Q: What is the target?

A: It is 1,4-dihydroxy-6-naphthoate synthase from Verrucomicrobiota, an enzyme of menaquinone biosynthesis.

Q: Here is its sequence: MKFAITPCPNDTFSYGALVSGRIKSDFEFEFLDIEELNLAAESGKYPLTKLSFPAYLKNAARYELMDAGAALGLGTGPVLVVRKGEKFDPSKPVLVPGMNTTAAMLLKFYAGAGLDLRPAHFRGISSAVARGEADAGVLIHEGRFVFSGEGLELAADLGGFWTERTRLPVPLGCICVRRDCARLRESAESLIRESISAAFADPDSVMGFVREKAQHLDGGVLRKHIYAFVNDYSMDISRIRGELLDGLARCAL

And here is the starting 64-residue minibinder: MPAANLKRLIDWLVEDGNEWDMEEIVRFFKFRLSRGMSDREIREVLRYARRRNPELYRRLRALA

A model of the two together, with the target as the first chain:
């Protein structure tokens, strides 16, 4: 059964024990960027997939939200950046890592409707802003930890703004099962929880794989990414699921 | 789990963090408090912060 995730440190840490076969499963992993996964959900391409929460909402007729594997930021999430010394100008284009991402939703929540959002690959946004190809961009994943070294500065903490306004964690990513495979949901949740637990019990067992998929990052940035986004909500979101989905429904419009 | 996650973030701040990373840890702790950290977990985090970063400790103490 195909299981599509991202190559980012929070996913490769969480699923490394399943990918290596130390935890036995029938999963066949594929690695795509988050907006590619979001677009693939529109045709139901993958039976198991990571999605942005807004993309799950758009595809809820096709996919069930699982209670294991979520990436919820606890006051931490996407950041809006500009070049050092400049101000954010909402009348000009803003680069986002995809129109269906949590990052795009949070930018609209912060700055309102009517923005000129331009999709770009998430790893290219910081360099595009630094080069002057756009005046502002939203950074996700590891980019949020390194942008100050690229001549950029924080214009807005979009994750912090969301949590301050809603009192909810930042709904970054989730794992979904396609409804024709939903009979396997509970066993998949159990394997996901086992894999995350194994990674925390023996991080060295997965860090080689994490580094392989993120060779451009140093160990400090890898730890920041993992600890920011893999937490007890990655084990289970059932207690906050209703509040989270209600908050998303109010804000995704 | 909240105490263990916060201790990992505190280690990160001490090793390679900056003022913005400190603000994130303060928000993380505030969020956890709002979701019901036990008194034992709160004391554990504060005790760890005091050893590792006195300025962070003062900020977290003020929230608890």
């Amino acid at each position: 059964m195909k299981f599509a995730i991202t190559p980012c440190p929070n996913d490769t840490f969480s699923y490394g024990a399943l990918v290596s076969g130390r935890i036995k499963s029938d999963f066949e992993f594929e690695f795509l960027d988050i907006e590619e996964l979001n677009l693939a959900a529109e045709s139901g391409k993958y039976p198991l997939t990571k999605l942005s929460f807004p993309a799950y909402l758009k595809n809820a007729a096709r996919y069930e939200l699982m209670d294991a594997g979520a990436a919820l930021g606890l006051g931490t999430g996407p950041v809006l950046v500009v070049r050092k010394g400049e101000k954010f100008d909402p009348s000009k284009p803003v680069l986002v890592p995809g129109m269906n991402t949590t990052a795009a939703m949070l930018l609209k929540f912060y700055a309102g409707a009517g923005l000129d959002l331009r999709p770009a690959h998430f790893r290219g946004i910081s360099s595009a802003v630094a080069r002057g190809e756009a005046d502002a961009g939203v950074l996700i994943h590891e980019g949020r930890f390194v942008f100050s070294g690229e001549g950029l500065e924080l214009a807005a903490d979009l994750g912090g703004f969301w949590t301050e306004r809603t009192r909810l964690p930042v709904p970054l990513g989730c794992i979904c099962v396609r409804r024709d495979c939903a009979r396997l949901r509970e066993s998949a949740e159990s394997l996901i929880r086992e894999s995350i637990s194994a990674a925390f019990a023996d991080p060295d067992s997965v860090m080689g794989f994490v580094r392989e998929k993120a060779q451009h990052l140093d160990g400090g940035v890898l730890r920041k990414h993992i600890y920011a986004f893999v937490n007890d909500y990655s084990m289970d979101i059932s207690r906050i699921r209703g509040e989270l989905l209600d908050g998303l429904a109010r804000c995704a419009l | 789990m909240p105490a263990a996650n916060l201790k990992r973030l505190i280690d990160w701040l001490v090793e390679d963090g900056n003022e913005w990373d400190m603000e994130e840890i303060v928000r993380f702790f505030k969020f956890r408090l709002s979701r019901g950290m036990s008194d034992r977990e709160i004391r554990e985090v504060l005790r760890y912060a005091r050893r590792r970063n006195p300025e962070l400790y003062r900020r977290l103490r003020a929230l608890a």

What is the site like?

A: It spans helices and loops, mixing hydrophobic target residues such as L74, F200 and Y227 with charged ones such as K224, D232 and E243. All the structures and changes in binding discussed here come from computation, not experiment. Each variant is built on, and compared with, the best design so far, called the template.

Q: What does D21->Q do in the binder's second helix?

A: It ranks far worse. D21 only grazes target K224, yet with glutamine the binder cannot be placed reliably. The lost negative charge may matter beside that lysine.

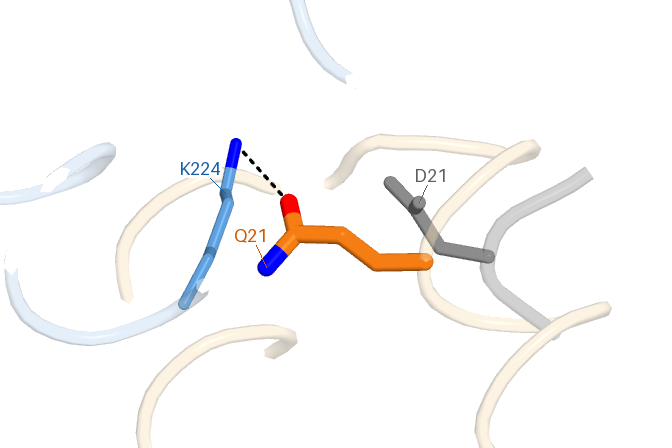
D21->Q near target K224, with the old side chain gray, the new one orange and target residues blue. Throughout, dashed lines are the polar contacts of just the one model drawn; some don't hold up in repeat predictions, and the text doesn't count them.

Q: And L9->I in the first helix, with R35->M in the second?

A: This variant is a much poorer predicted binder. L9 rests against target Y227, while R35 hydrogen-bonds to the backbone of target R167 and forms a salt bridge with target E243. No dependable pose emerges afterward. Methionine cannot replace those polar contacts, but either mutation could be responsible.

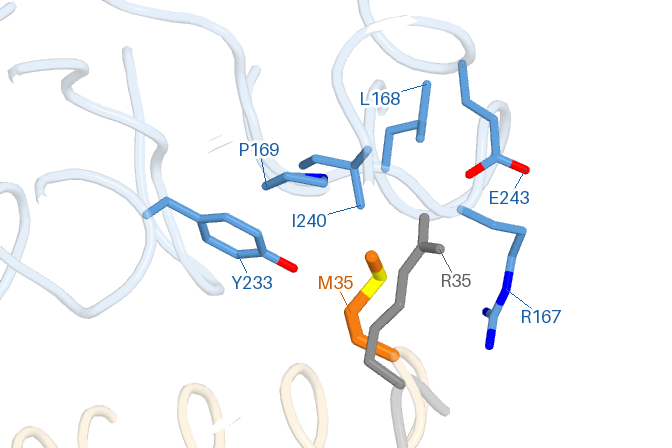
R35->M among target R167, L168, Y233 and E243.

Q: What about R8->W in the first helix?

A: It underperforms badly in silico. R8 lies against target F200, and with tryptophan the binder's placement becomes uncertain. The rigid, bulky ring may not fit where a flexible arginine does.

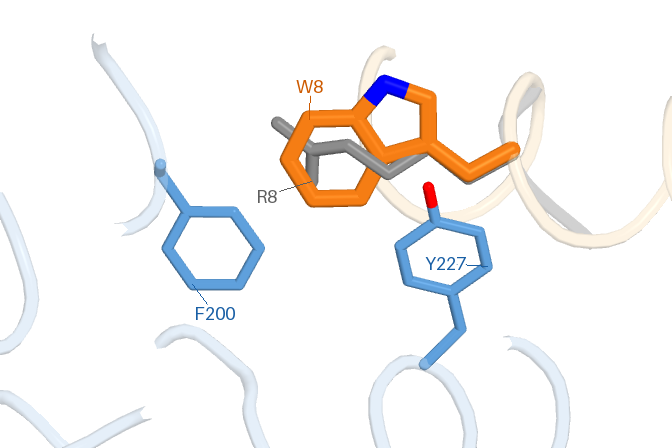
R8->W laid onto the earlier design's pose, with target F200 and Y227.

Q: How does L9->Q fare?

A: It ranks better and becomes the template. Glutamine keeps leucine's packing against target Y227 and adds a hydrogen bond to that residue's backbone. Its amide probably helps by satisfying a polar group that leucine cannot.

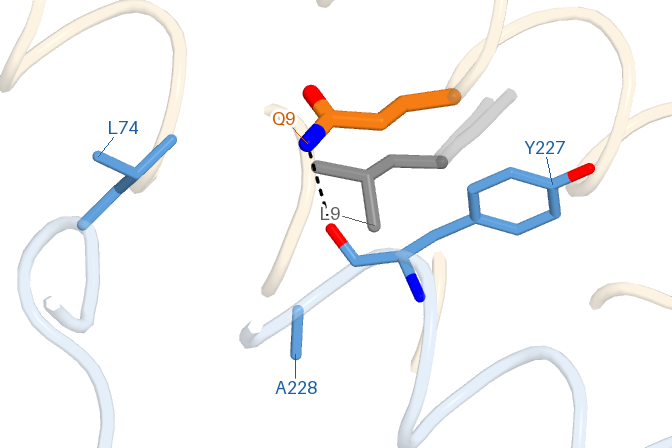
L9->Q beside target L74, Y227 and A228.

Q: With Q9 in place, what does D21->G do?

A: It is predicted to destabilize the complex greatly. In this template, D21 packs against target K224 and forms a salt bridge with it, whereas glycine merely brushes target Y227. Binder N5 gains a hydrogen bond to target D232, but binder F28 loses contact with target A228. Removing the charge is a likely cost, and glycine may also loosen the helix.

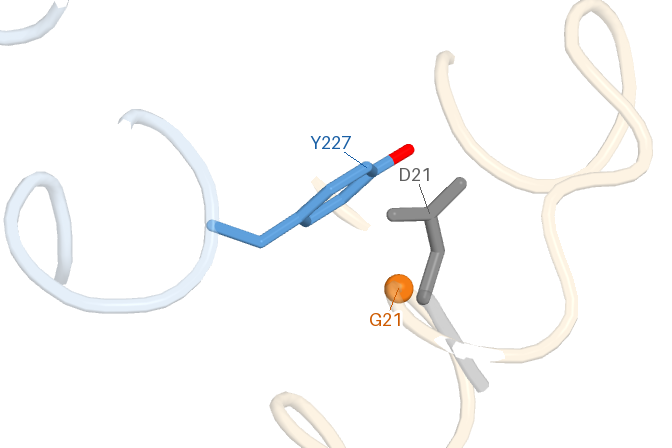
D21->G near target Y227, with the old binder laid onto the new pose.

Q: What about two loop mutations, M1->G and N18->D?

A: The pair gives a better predicted binder, and both are carried forward. Position 1 hardly touches target D232 before or after. N18 only skims target K224, while D18 forms a salt bridge with it. That charge pairing is the likelier explanation, though neither mutation is assessed alone.

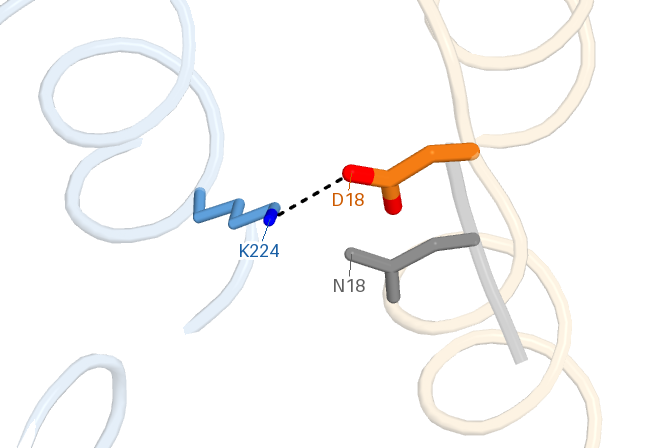
N18->D beside target K224.

Q: And N5->Q in the first helix?

A: This variant ranks much worse. Both amides pack against target N231, but contacts disappear elsewhere: binder Q9's hydrogen bond to the target Y227 backbone, binder R27's salt bridge with target D157, and binder R32's packing against target L74. The longer side chain may nudge the binder out of position.

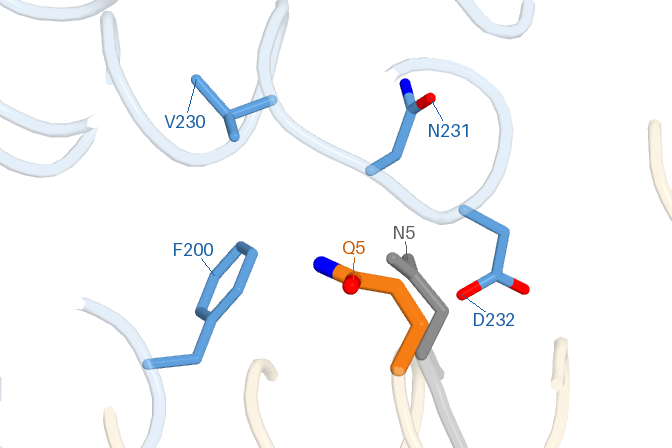
N5->Q with target F200, V230, N231 and D232.

Q: What happens with D16->L, in the loop after the first helix?

A: It underperforms the template by a wide margin in silico. D16 makes only glancing contact with target R223, and the leucine variant has no trustworthy pose. So faint a contact does not explain the result, though aspartate might support the loop's shape.

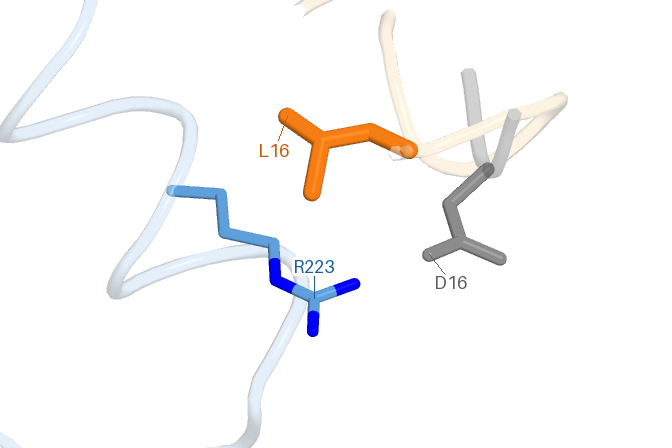
D16->L near target R223.

Q: How about W20->Y with R27->N, both in the second helix?

A: They rank about level with the template, which stays. Tyrosine packs against target F145 and K224 as tryptophan does. R27 lies against target G75 and T76 and pairs with target D157, but sits near the like-charged target R144. N27 scarcely reaches target L74, and binder E24 loses its hydrogen bond to target T76. Relief from repulsion may offset the lost contacts.

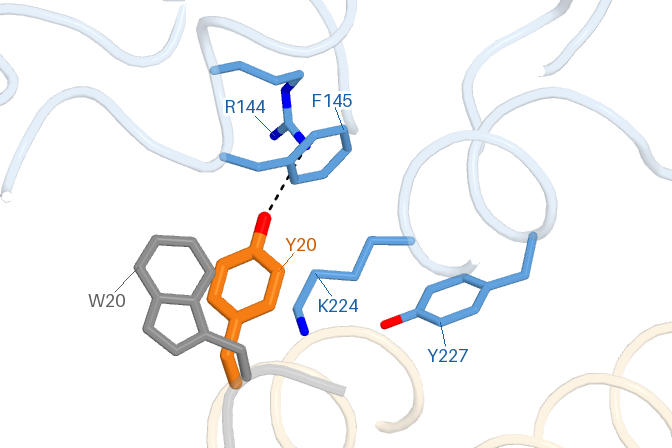
W20->Y among target R144, F145, K224 and Y227.

Q: What does E24->S do in that helix?

A: It is predicted to destabilize the complex severely. E24 hydrogen-bonds to target T76 and forms a salt bridge with target R144, while serine just grazes target L74 and T76. Packing shifts elsewhere, and binder R35 loses its bond to the target R167 backbone. Serine, short and uncharged, seems unable to anchor this region.

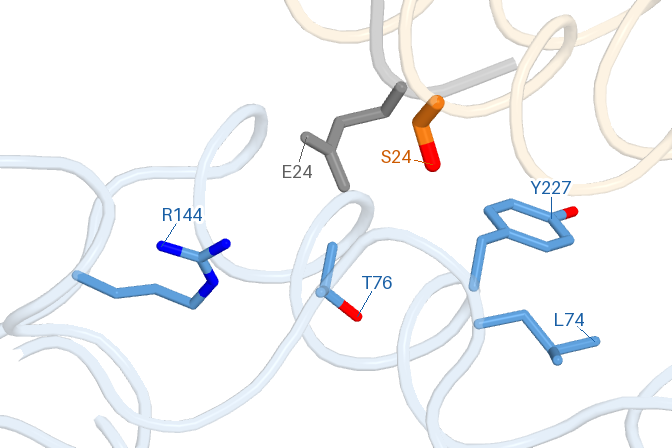
E24->S with target L74, T76, R144 and Y227.

Q: And R8->K together with R27->L?

A: That is a far poorer predicted binder. In the template, R8 meets target F200, and R27 meets target G75, T76 and D157. The variant cannot be positioned with confidence, so its contacts cannot separate the two effects.

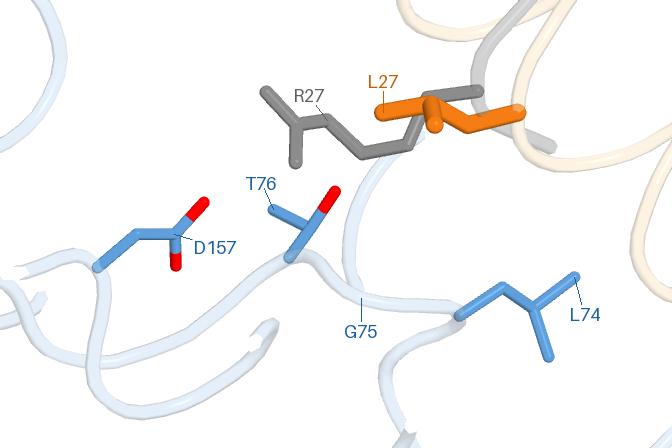
R27->L beside target L74, G75, T76 and D157.

Q: What about R35->T?

A: It ranks far below the template. Arginine reaches both the backbone of target R167 and the charge of target E243, and threonine leaves no reliable pose. Together with the methionine variant, this suggests that arginine's long reach and charged tip matter here.

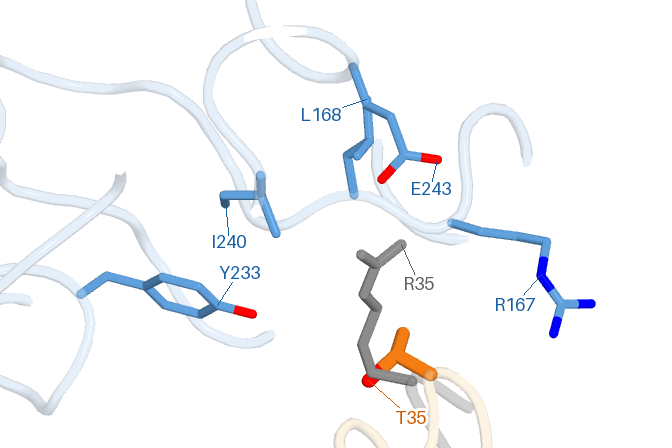
R35->T among target R167, Y233, I240 and E243.

Q: What does R8->K do alone?

A: It ranks worse, though less severely than with R27->L, so that leucine probably adds its own cost. Lysine still packs against target F200, leaving the drop unexplained by contacts. Arginine's flat guanidinium group may suit the aromatic ring better.

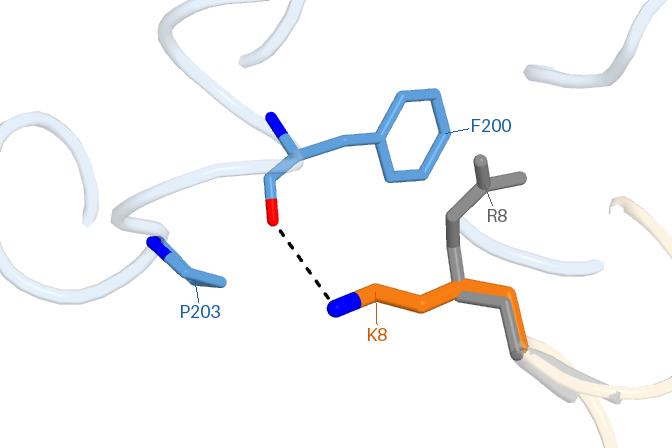
R8->K near target F200 and P203.

Q: How does D21->E compare?

A: Predicted binding is essentially unchanged, and the template keeps D21. Here aspartate touches target K224 and hydrogen-bonds to target Y227, while glutamate packs against both. Elsewhere, some packing is gained and some lost, and binder Q9's hydrogen bond and R27's salt bridge disappear. Since glutamine and glycine fare so poorly, negative charge appears to be what counts.

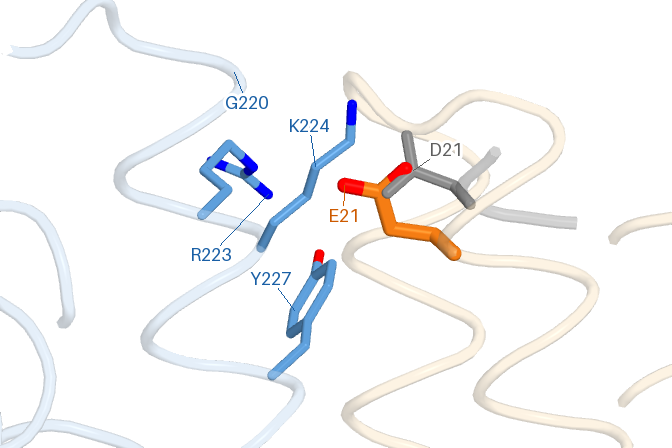
D21->E with target G220, R223, K224 and Y227.

Q: And F28->Q, in the second helix?

A: It strongly outperforms the template in silico and takes its place. F28 packs against target L74, Y227 and A228. Glutamine keeps the L74 contact and hydrogen-bonds to the Y227 backbone, while binder Q9 gives up its own bond there. Binder E24 gains contact with target G75, although binder R27 and F31 lose theirs with target D157 and Y233, respectively. Position 28 may be better placed than position 9 to satisfy that backbone.

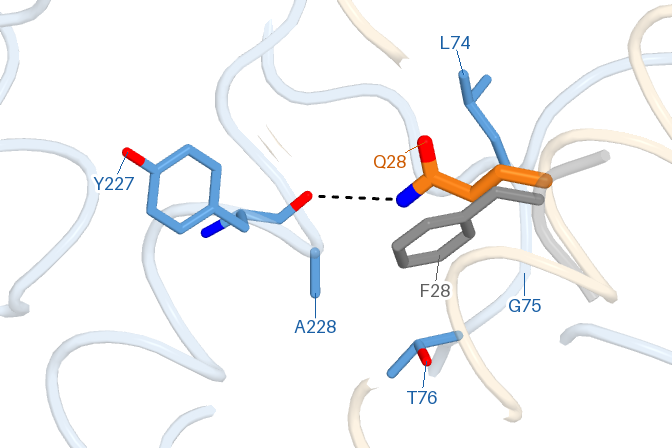
F28->Q among target L74, G75, T76, Y227 and A228.

Q: Which design is best overall?

A: The one carrying M1->G, L9->Q, N18->D and F28->Q. It ranks far better than the start, and its interface is predicted with confidence.

Its sequence is: GPAANLKRQIDWLVEDGDEWDMEEIVRQFKFRLSRGMSDREIREVLRYARRRNPELYRRLRALA

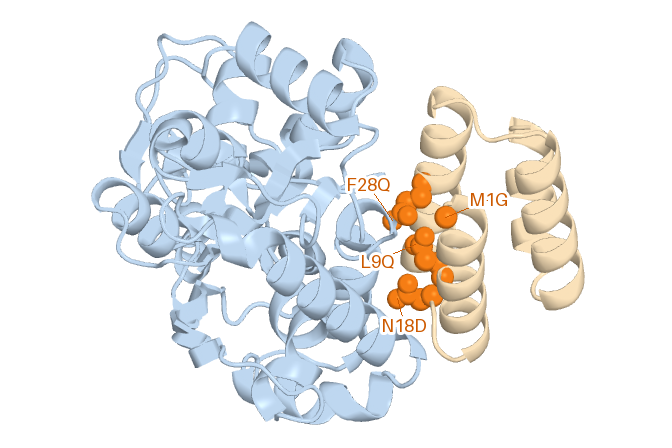
The whole final complex, with the target pale blue, the binder pale orange and side chains that differ from the start as orange spheres.

Q: So what does this target want from a binder?

A: The predictions favor glutamine at binder positions 9 and 28, combining packing with a hydrogen bond to the target Y227 backbone. They also favor acidic side chains near target K224, at binder position 21 and probably 18. Binder E24 suits target T76, and binder R35 suits target R167 and E243. Along the first helix, they prefer N5 against target N231 and R8 against target F200.

In the final model, binder W12, W20 and F31 supply aromatic packing, while binder E15 and R32 pair with target R223 and D232, although no variant isolates their contributions.

Q: And what should a design avoid?

A: The predictions disfavor removing the charge at binder position 21, placing short neutral residues at 24 or 35, lengthening N5 to glutamine, and replacing R8 with tryptophan or lysine. Leucine is disfavored at 16 and probably at 27. Across these variants, predicted binding gains more from well-placed polar groups than from added hydrophobic bulk.